# Side-chain swaps in a nanobody against a Pseudoalteromonas DUF6968 protein

The site on this DUF6968 domain-containing protein from Pseudoalteromonas mixes aliphatic side chains with amides, charges and exposed backbone, spread across helix, strand and loops. A binder must cover the nonpolar surface while compensating the polar groups that it removes from water.

Target sequence: MNELAPISNIFSTLIASREFELFNCTGTEKVTVEIGTPVNDVETVSGYDWRCPIKIIIGSKIINDRACGVDSFQALSIAMNQLIKLRLETIAQEKEATIRLYSEEYDFEL

Starting nanobody (VHH): EVQLVESGGGLVQAGGSLRLSCVASGIIFRSFHMAWYRQPPGNERDWVATIHFDAKAYADSVKGRFTVSRDNAKNTLYLQMNSLEPEDTATYYCWDRFLDIWGQGTLVTVSS

Folding the sequences together gives this model.
């Protein structure tokens, strides 16, 4: 039996957006996170699961990513509640920055 | 913190058995789609087994010898490896397809 097809990161129709700030000793940099409509194109052994694409925009850099779930609700929930946190924390760590939302330090508890 | 931690690797003689565990922590939702991969020394990471709900799939090289399973109450994925061969020597990784996160791996060495 063969490995499943790679999961697409191609962005879909925008449904939500949020602007964060990365703050460090060099200043403040804006990071925009966009969430796209879930898409039913993730191959499984018995059919298709859903992916919820996200887009992270930092200056001229664009990062396309996705969460998956067994239905569109779960894919969206995982993207909003876990994936964005994981990816922003990695980016912030690489830039030695803290994450801020509306000029307040943000820990994803709001 | 979201992480996957593999354990159960070690040195085993050919023909022997091992059971690997992958404990998921910090995950809000139960993962329904997980997999085992392995990376033999000096080689690329190869697919071993996949579990999606109760559906399971195996690479041809391990079919009939390896069994993937999970215990959702413990957030643990298992790989039961029987009739081990020296070519099964590799670092074994678990992968959560929903979040695209990997564990750090557990080394399995099969001696002849």
């Amino acid at each position: 039996m063969n490995e499943l097809a790679p999961i697409s990161n191609i962005f879909s129709t925008l449904i939500a957006s949020r602007e964060f700030e990365l703050f460090n000793c060099t200043g403040t940099e804006k990071v925009t996170v966009e969430i796209g409509t879930p898409v039913n194109d993730v191959e499984t052994v018995s059919g298709y699961d859903w992916r919820c694409p996200i887009k992270i925009i930092i200056g001229s850099k664009i990062i396309n990513d996705r969460a998956c779930g067994v239905d569109s609700f779960q894919a969206l929930s995982i993207a909003m509640n876990q994936l964005i946190k994981l990816r922003l924390e990695t980016i912030a760590q690489e830039k030695e920055a803290t994450i801020r939302l509306y000029s307040e330090e943000y820990d994803f508890e709001l | 913190e979201v992480q996957l931690v593999e354990s159960g690797g070690g040195l085993v003689q050919a023909g022997g058995s091992l059971r690997l565990s992958c404990v998921a922590s910090g995950i809000i939702f139960r993962s329904f789609h997980m997999a085992w991969y392995r990376q033999p020394p000096g080689n690329e990471r190869d697919w071993v087994a996949t579990i999606h709900f109760d559906a399971k799939a195996y690479a041809d090289s391990v079919k009939g010898r390896f069994t993937v399973s999970r215990d959702n109450a413990k957030n643990t994925l298992y790989l039961q490896m029987n009739s081990l061969e020296p070519e099964d020597t590799a670092t074994y990784y678990c992968w959560d397809r929903f979040l695209d996160i990997w564990g750090q791996g557990t080394l399995v060495t099969v001696s002849s």

All structures and binding outcomes described here were computed by a model rather than measured. Numbering is sequential along each chain and follows no antibody scheme. Residues belong to the binder unless labelled as the target's. Each trial was built on and compared with the incumbent, the best design up to that point.

## 1. I28V and Y58T

In CDR1, I28 rested against target Q82 and hydrogen-bonded to it through the backbone, while Y58 in CDR2 grazed target M1. Predicted binding was essentially unchanged, and the starting design remained the incumbent. V28 had no steady contact, and T58 still brushed target M1, suggesting that neither original side chain was essential.

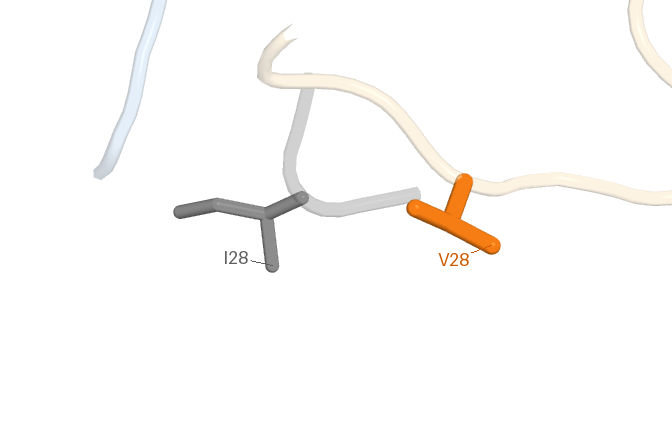
I28V, with the old binder laid onto the new pose, the old side chain gray and the new one orange; target residues, blue in close-ups, are too distant to be drawn here. In every panel, a dashed line is a polar contact in that particular model; the discussion ignores those that don't recur across predictions.

## 2. I27L and L99A

I27 lay at the edge of target Q82. L99 in CDR3 nestled among target helix residues I78, Q82, L83 and L86, with its backbone hydrogen-bonded to target R87. Predicted affinity was far lower, and the pair was discarded. The model could not place the variant reliably. Alanine probably left the nonpolar patch unfilled, although its effect was not separated from that of I27L.

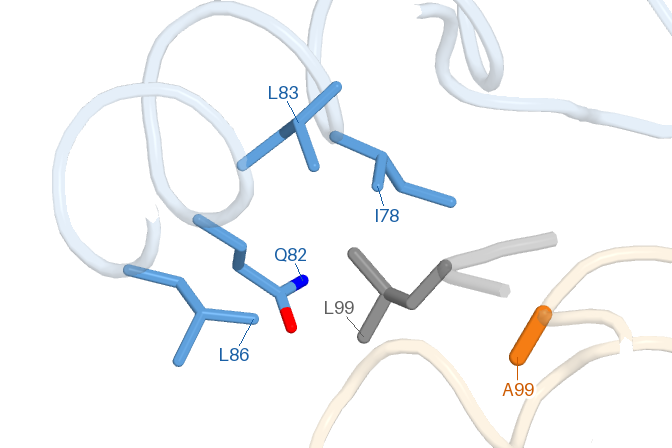
L99A with target I78, Q82, L83 and L86.

## 3. Y58F and A59K

Both original CDR2 residues made only glancing contact with target M1. By the model, the variant was about as likely to bind as the incumbent, which stayed. F58 and K59 were equally peripheral, which may explain why losing a hydroxyl and adding a charge mattered little.

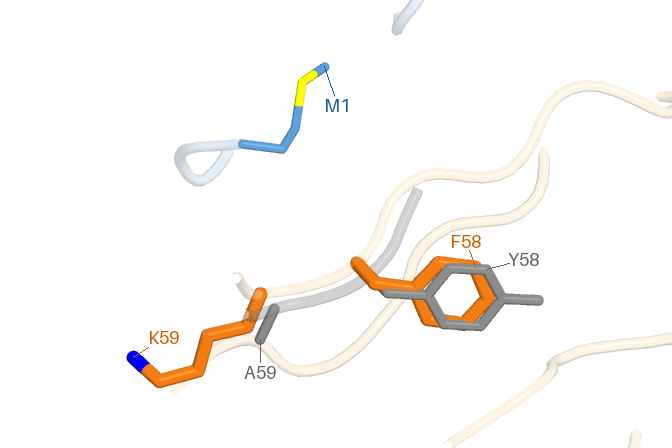
Y58F and A59K with target M1.

## 4. F29Y and F98Q

F29 leaned on target I78. F98 covered target C68, G69 and V70 and shared a backbone-to-backbone hydrogen bond with target C68. Predicted binding was improved, and both swaps entered the incumbent.

Y29 still met target I78. Q98 kept the backbone pairing and added hydrogen bonds to target Q74 and the backbone of target C68, although R97 lost its bonds to the backbone of target A5 and E43. An amide may suit the exposed polar groups here better than a phenyl ring, but either swap could have supplied the gain.

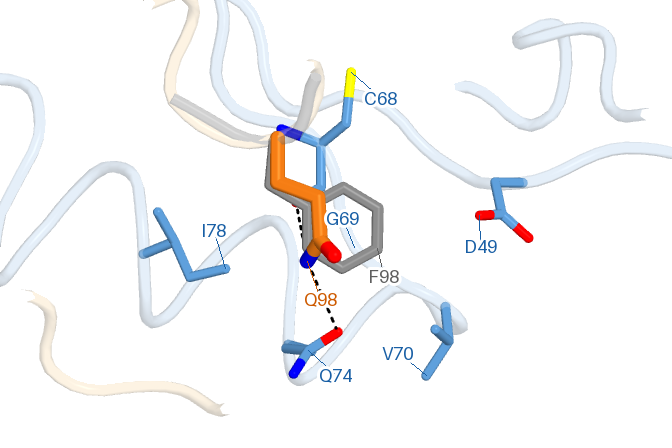
F98Q with target D49, C68, G69, V70, Q74 and I78.

## 5. A55K and K56T

A55 sat against target V45, which K56 only skimmed. The pair was computed to be neutral and was not retained. K55 preserved the contact, plausibly through its methylene groups, while T56 had no consistent partner.

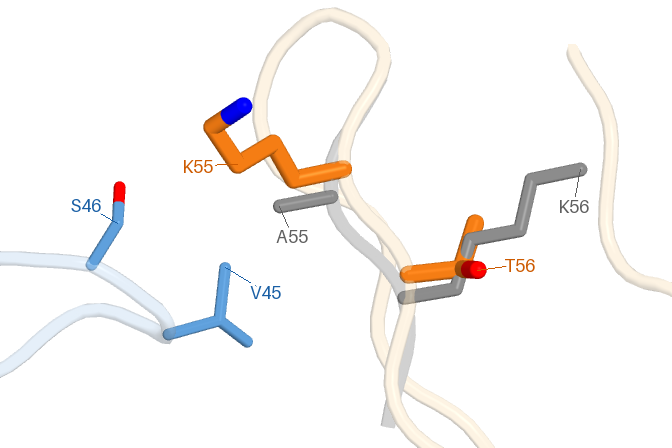
A55K and K56T with target V45 and S46.

## 6. F32M and L99D

F32 contacted target V70, and L99 lay against target Q82, L83 and L86. The variant was a far poorer predicted binder and was set aside. No dependable binding geometry emerged. Placing a carboxylate against leucines would carry a heavy desolvation cost, a likely explanation, though F32M may have contributed.

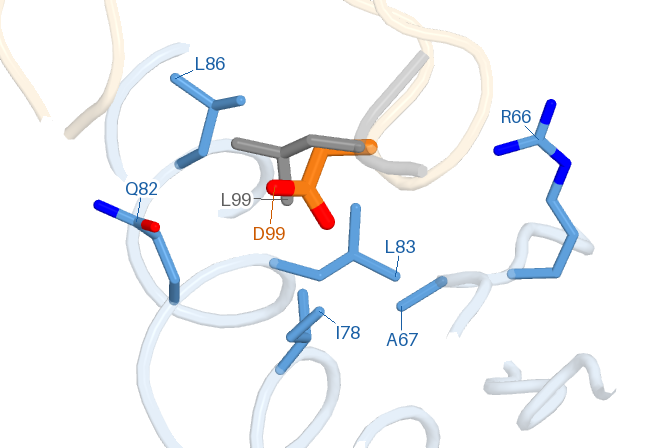
L99D, laid onto the earlier design's pose, with target R66, A67, I78, Q82, L83 and L86.

## 7. Y29P and R30W

Y29 rested on target I78, and R30 just reached target Q74. Predicted affinity was lower, so the incumbent stood. P29 only brushed target Q82, W30 found no stable contact, and Q98 lost its hydrogen bond to target Q74. Proline removes the aromatic ring and constrains the backbone, either of which could have unsettled CDR1, as could the bulky tryptophan.

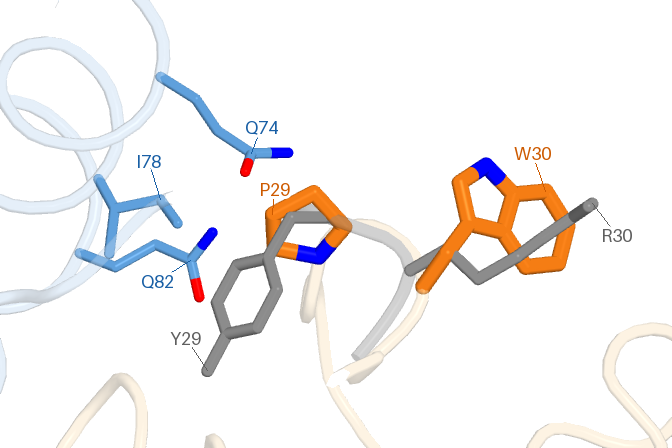
Y29P and R30W with target Q74, I78 and Q82.

## 8. I28N and W95R

I28 contacted target N81 and Q82, while W95 lightly touched target I7 and R66. The swaps left predicted binding about the same, and neither was kept. N28 preserved the backbone hydrogen bond to target Q82. R95 formed a salt bridge with target E3 but also approached the positive target R66, so attraction and repulsion may have cancelled.

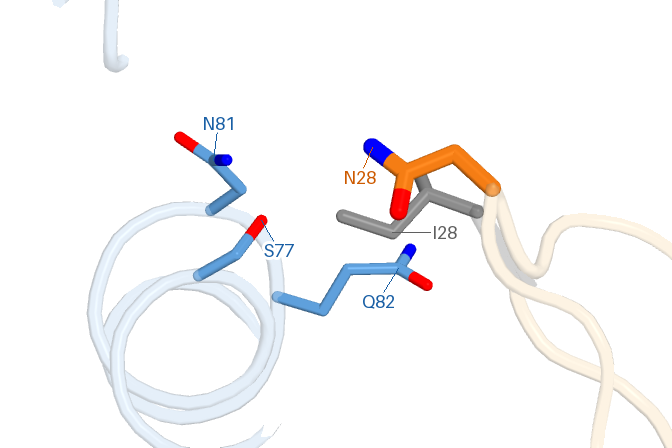
I28N with target S77, N81 and Q82.

## 9. G26L

G26 hydrogen-bonded to target Q82 through its backbone. This single swap was computed to be strongly unfavorable and was rejected. Both L26 and I28 lacked their backbone bonds to target Q82, and new contacts from S31 and F32 did not compensate. Glycine probably permits a loop conformation that leucine cannot readily adopt.

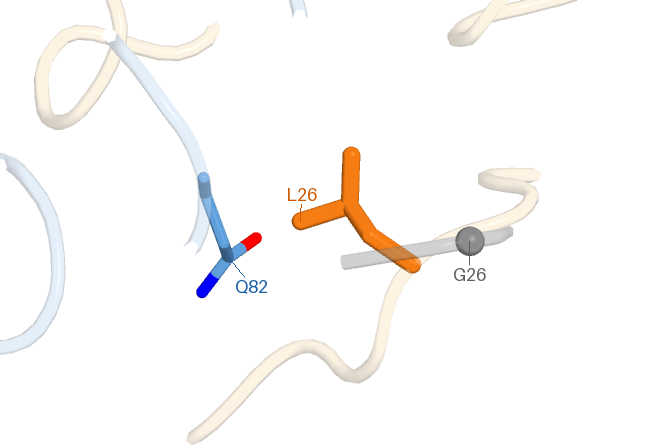
G26L with target Q82.

## 10. G26D and H52P

G26 offered its backbone to target Q82. In CDR2, H52 lay against target T44 and D49 and hydrogen-bonded to the latter. The model made this variant far less likely to bind, and it was dropped. Its placement was too uncertain to assign contacts. Loss of glycine's flexibility and loss of histidine's hydrogen bond were both plausible causes.

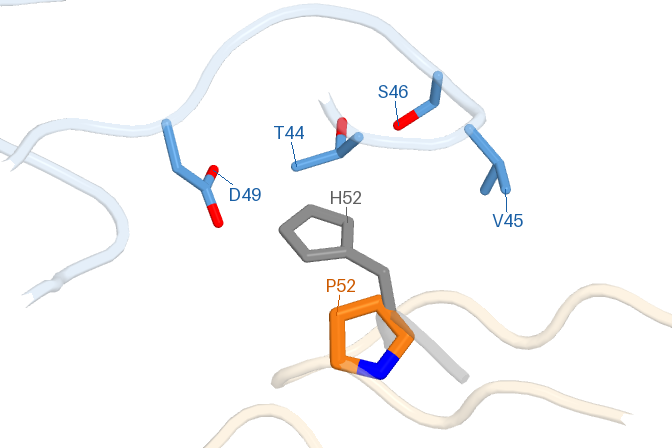
H52P with target T44, V45, S46 and D49.

## 11. F53I and L99F

F53 touched target V70, while L99 occupied the patch formed by target Q82, L83 and L86. Predicted binding was greatly reduced, leaving the incumbent in place. I53 still met target V70. F99 contacted target I78 and Q82 but lost both leucines and the backbone bond to target R87, and G26 lost its bond to target Q82. The ring may have been too large to sit where leucine had, although the swaps were not tested apart.

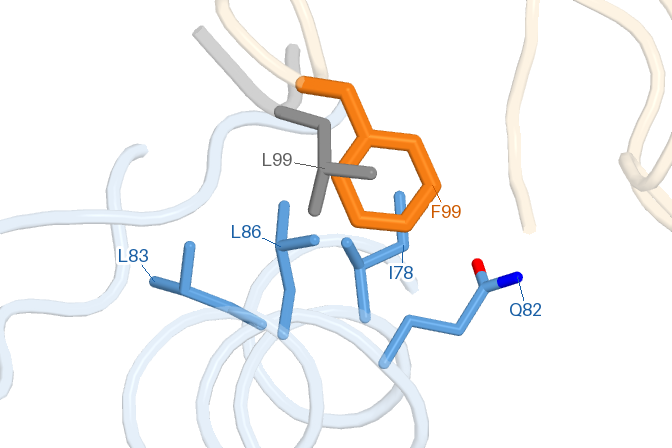
L99F with target I78, Q82, L83 and L86.

## 12. H52Y and Q98Y

H52 hydrogen-bonded to target D49, and the Q98 side chain to target Q74 and the backbone of target C68. The result was a poorer predicted binder, which was not retained. Both tyrosines bonded to target D49. Y98 kept the backbone pairing and covered target C68, G69 and V70, much as phenylalanine had, but the amide's bonds were gone. That loss, or crowding of two rings around one carboxylate, may have outweighed the added contacts.

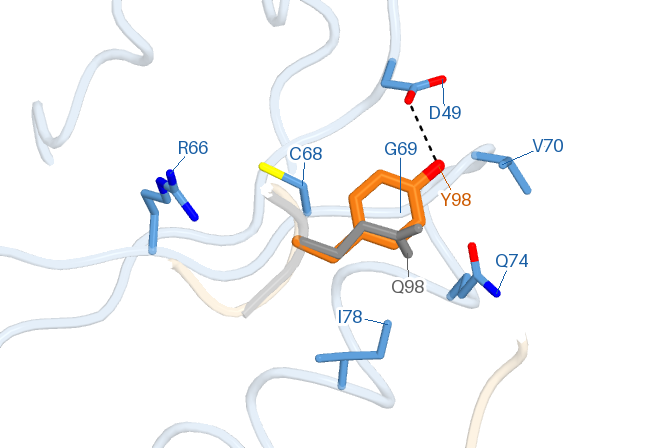
Q98Y with target D49, R66, C68, G69, V70, Q74 and I78.

## 13. F32N and K56T

F32 lay on target V70, and K56 was marginally in touch with target V45. Predicted affinity was higher, and this variant became the incumbent. N32 had no steady target contact, T56 remained marginal, and L99 exchanged target L86 for target I78. These contacts did not explain the gain. K56T had been part of a neutral pair in trial 5, which points toward F32N without isolating it.

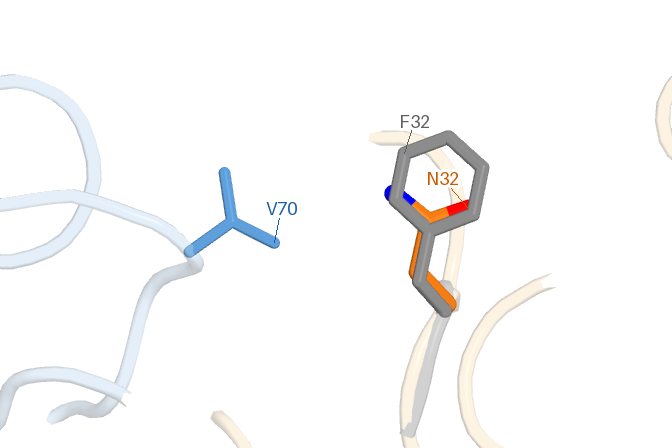
F32N with target V70.

## 14. L99Y

L99 sat among target I78, Q82 and L83, with its backbone bonded to target R87. Predicted affinity fell sharply, and leucine was kept. Like phenylalanine, Y99 reached target I78 and Q82 but lost target L83 and R87. New Y29 contacts with target Q74 and S77 did not make up the difference. As a lone swap, this supported the inference that the patch accommodates a branched aliphatic side chain better than a ring.

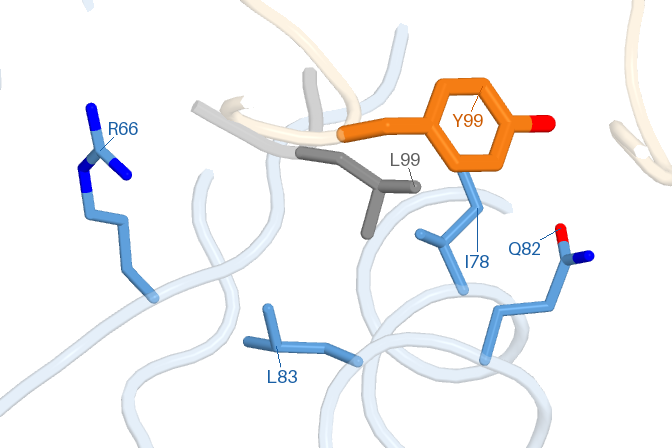
L99Y with target R66, I78, Q82 and L83.

## 15. H33V and A57W

H33 and A57 rested on neighbouring target loop residues, T44 and V45 respectively. The pair was computed to be highly unfavorable and went no further. V33 lost target T44, while W57 spread over target M1, L4 and V45 and bonded to the backbone of target N2. Across the interface, G26 lost its bond to target Q82. The indole may have displaced the binder, though removing the histidine could also have mattered.

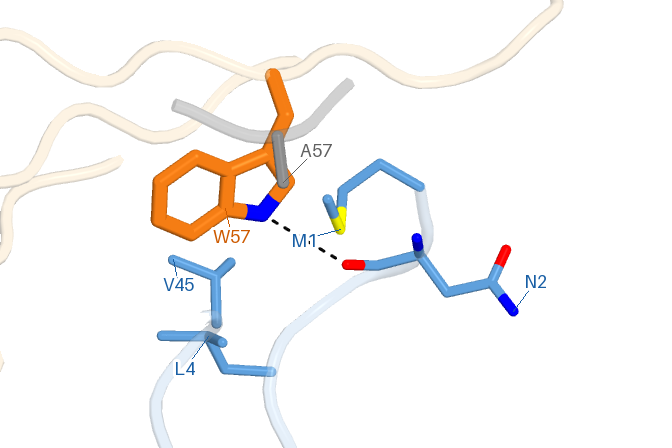
A57W with target M1, N2, L4 and V45.

## 16. R97S

R97 in CDR3 stretched along target L4 and I7 and hydrogen-bonded to the backbone of target E43, while its own backbone bonded to target R66. The variant was a better predicted binder and replaced the incumbent. S97 kept only the backbone bond, but Y29 gained contact with target Q74 and S77, including a hydrogen bond to the serine. Removing a long, charged side chain may have let CDR1 settle against the helix.

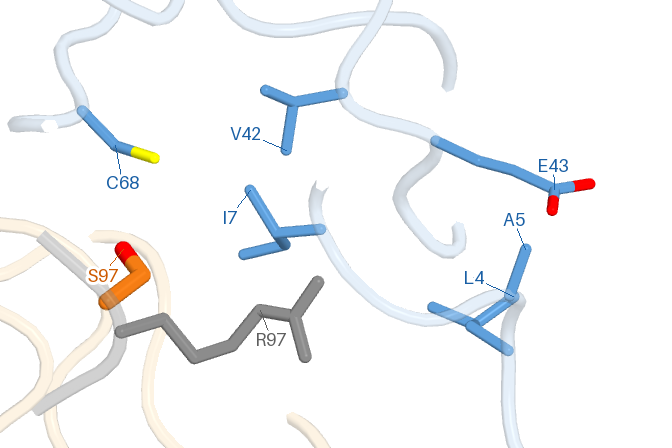
R97S with target L4, A5, I7, V42, E43 and C68.

## 17. I27T and Y29N

I27 grazed target Q82, whereas Y29 lay across target Q74, S77 and I78 and hydrogen-bonded to the serine. Predicted binding was reduced, and neither swap was carried forward. T27 had no stable contact, N29 scarcely reached the helix, and both G26 and I28 lost their backbone bonds to target Q82. Together with trial 7, this suggested that a ring at position 29 braces CDR1, though each trial included a second swap.

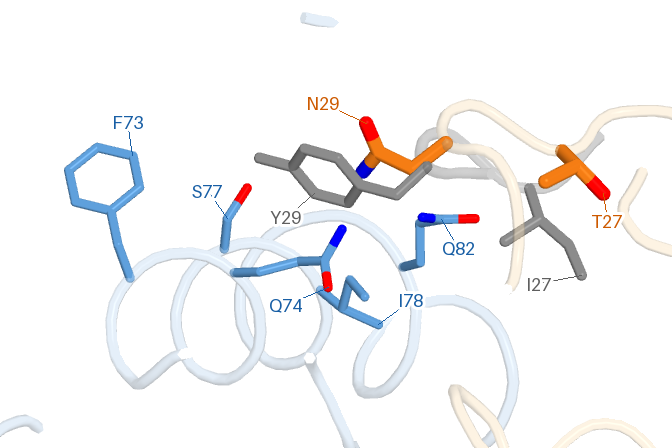
Y29N and I27T with target F73, Q74, S77, I78 and Q82.

## 18. A57V

A57 fitted against target M1 and V45. By the model, the variant was much less likely to bind, so alanine stayed. The binder adopted a different pose, with V57 against target L86. As the tryptophan variant had hinted, the original pose probably left little room at this position.

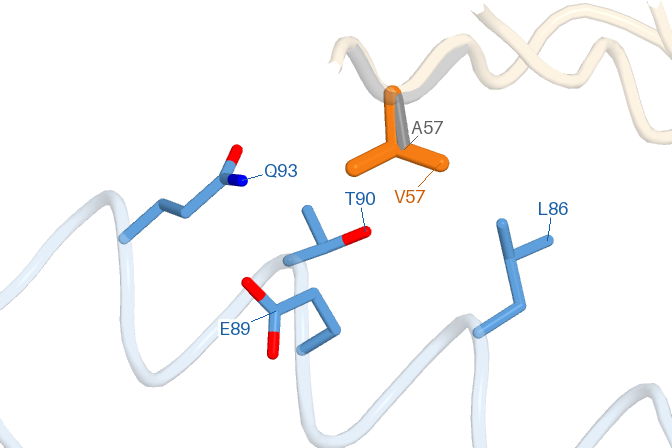
A57V, with the old binder laid onto the new pose, beside target L86, E89, T90 and Q93.

## The final design and what the target favored

The best design arose in trial 16 and carried F29Y, F32N, K56T, R97S and F98Q. It was a far better predicted binder than the starting nanobody, with a confidently modelled interface.

Final sequence: EVQLVESGGGLVQAGGSLRLSCVASGIIYRSNHMAWYRQPPGNERDWVATIHFDATAYADSVKGRFTVSRDNAKNTLYLQMNSLEPEDTATYYCWDSQLDIWGQGTLVTVSS

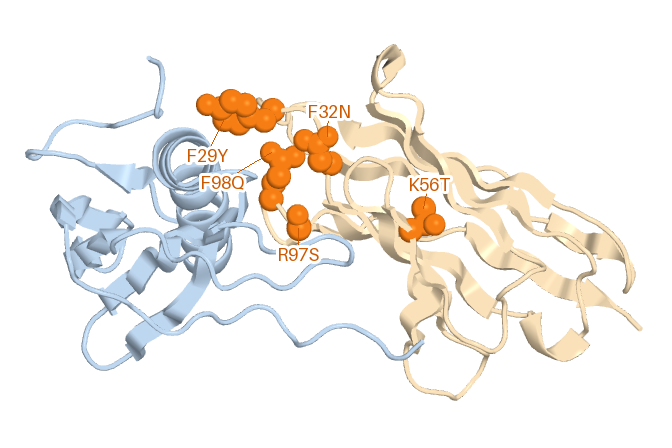
The final complex, with the target pale blue, the binder pale orange and the side chains that differ from the start as orange spheres.

The predictions favored a CDR3 anchored by backbone hydrogen bonds from positions 97, 98 and 99 to target R66, C68 and R87. Leucine at 99, against target I78, Q82 and L83, was the clearest side-chain preference, since every variant with a small, acidic or aromatic replacement was a far poorer predicted binder. Serine was preferred to arginine at 97. Designs with glutamine at 98 fared better than those with rings, although that position was never changed alone.

In CDR1, the model favored glycine at 26, with its backbone bonded to target Q82, and apparently an aromatic residue at 29 along the helix. Position 32 needed no ring. In CDR2, it favored a small alanine at 57, and the best design kept H52 hydrogen-bonded to target T44, S46 and D49. Framework residues Y37, W47 and D60 held the target's N-terminus, and D100 paired with target R66, but none of these was varied.

Positions 28, 55, 56, 58, 59 and 95 tolerated the swaps tried. The predictions argued against adding bulk at 26, 57 or 99 and, less directly, against proline at 29 or 52. Overall, they favored side chains that fitted the available space and preserved the backbone hydrogen bonds over those that simply touched more of the target.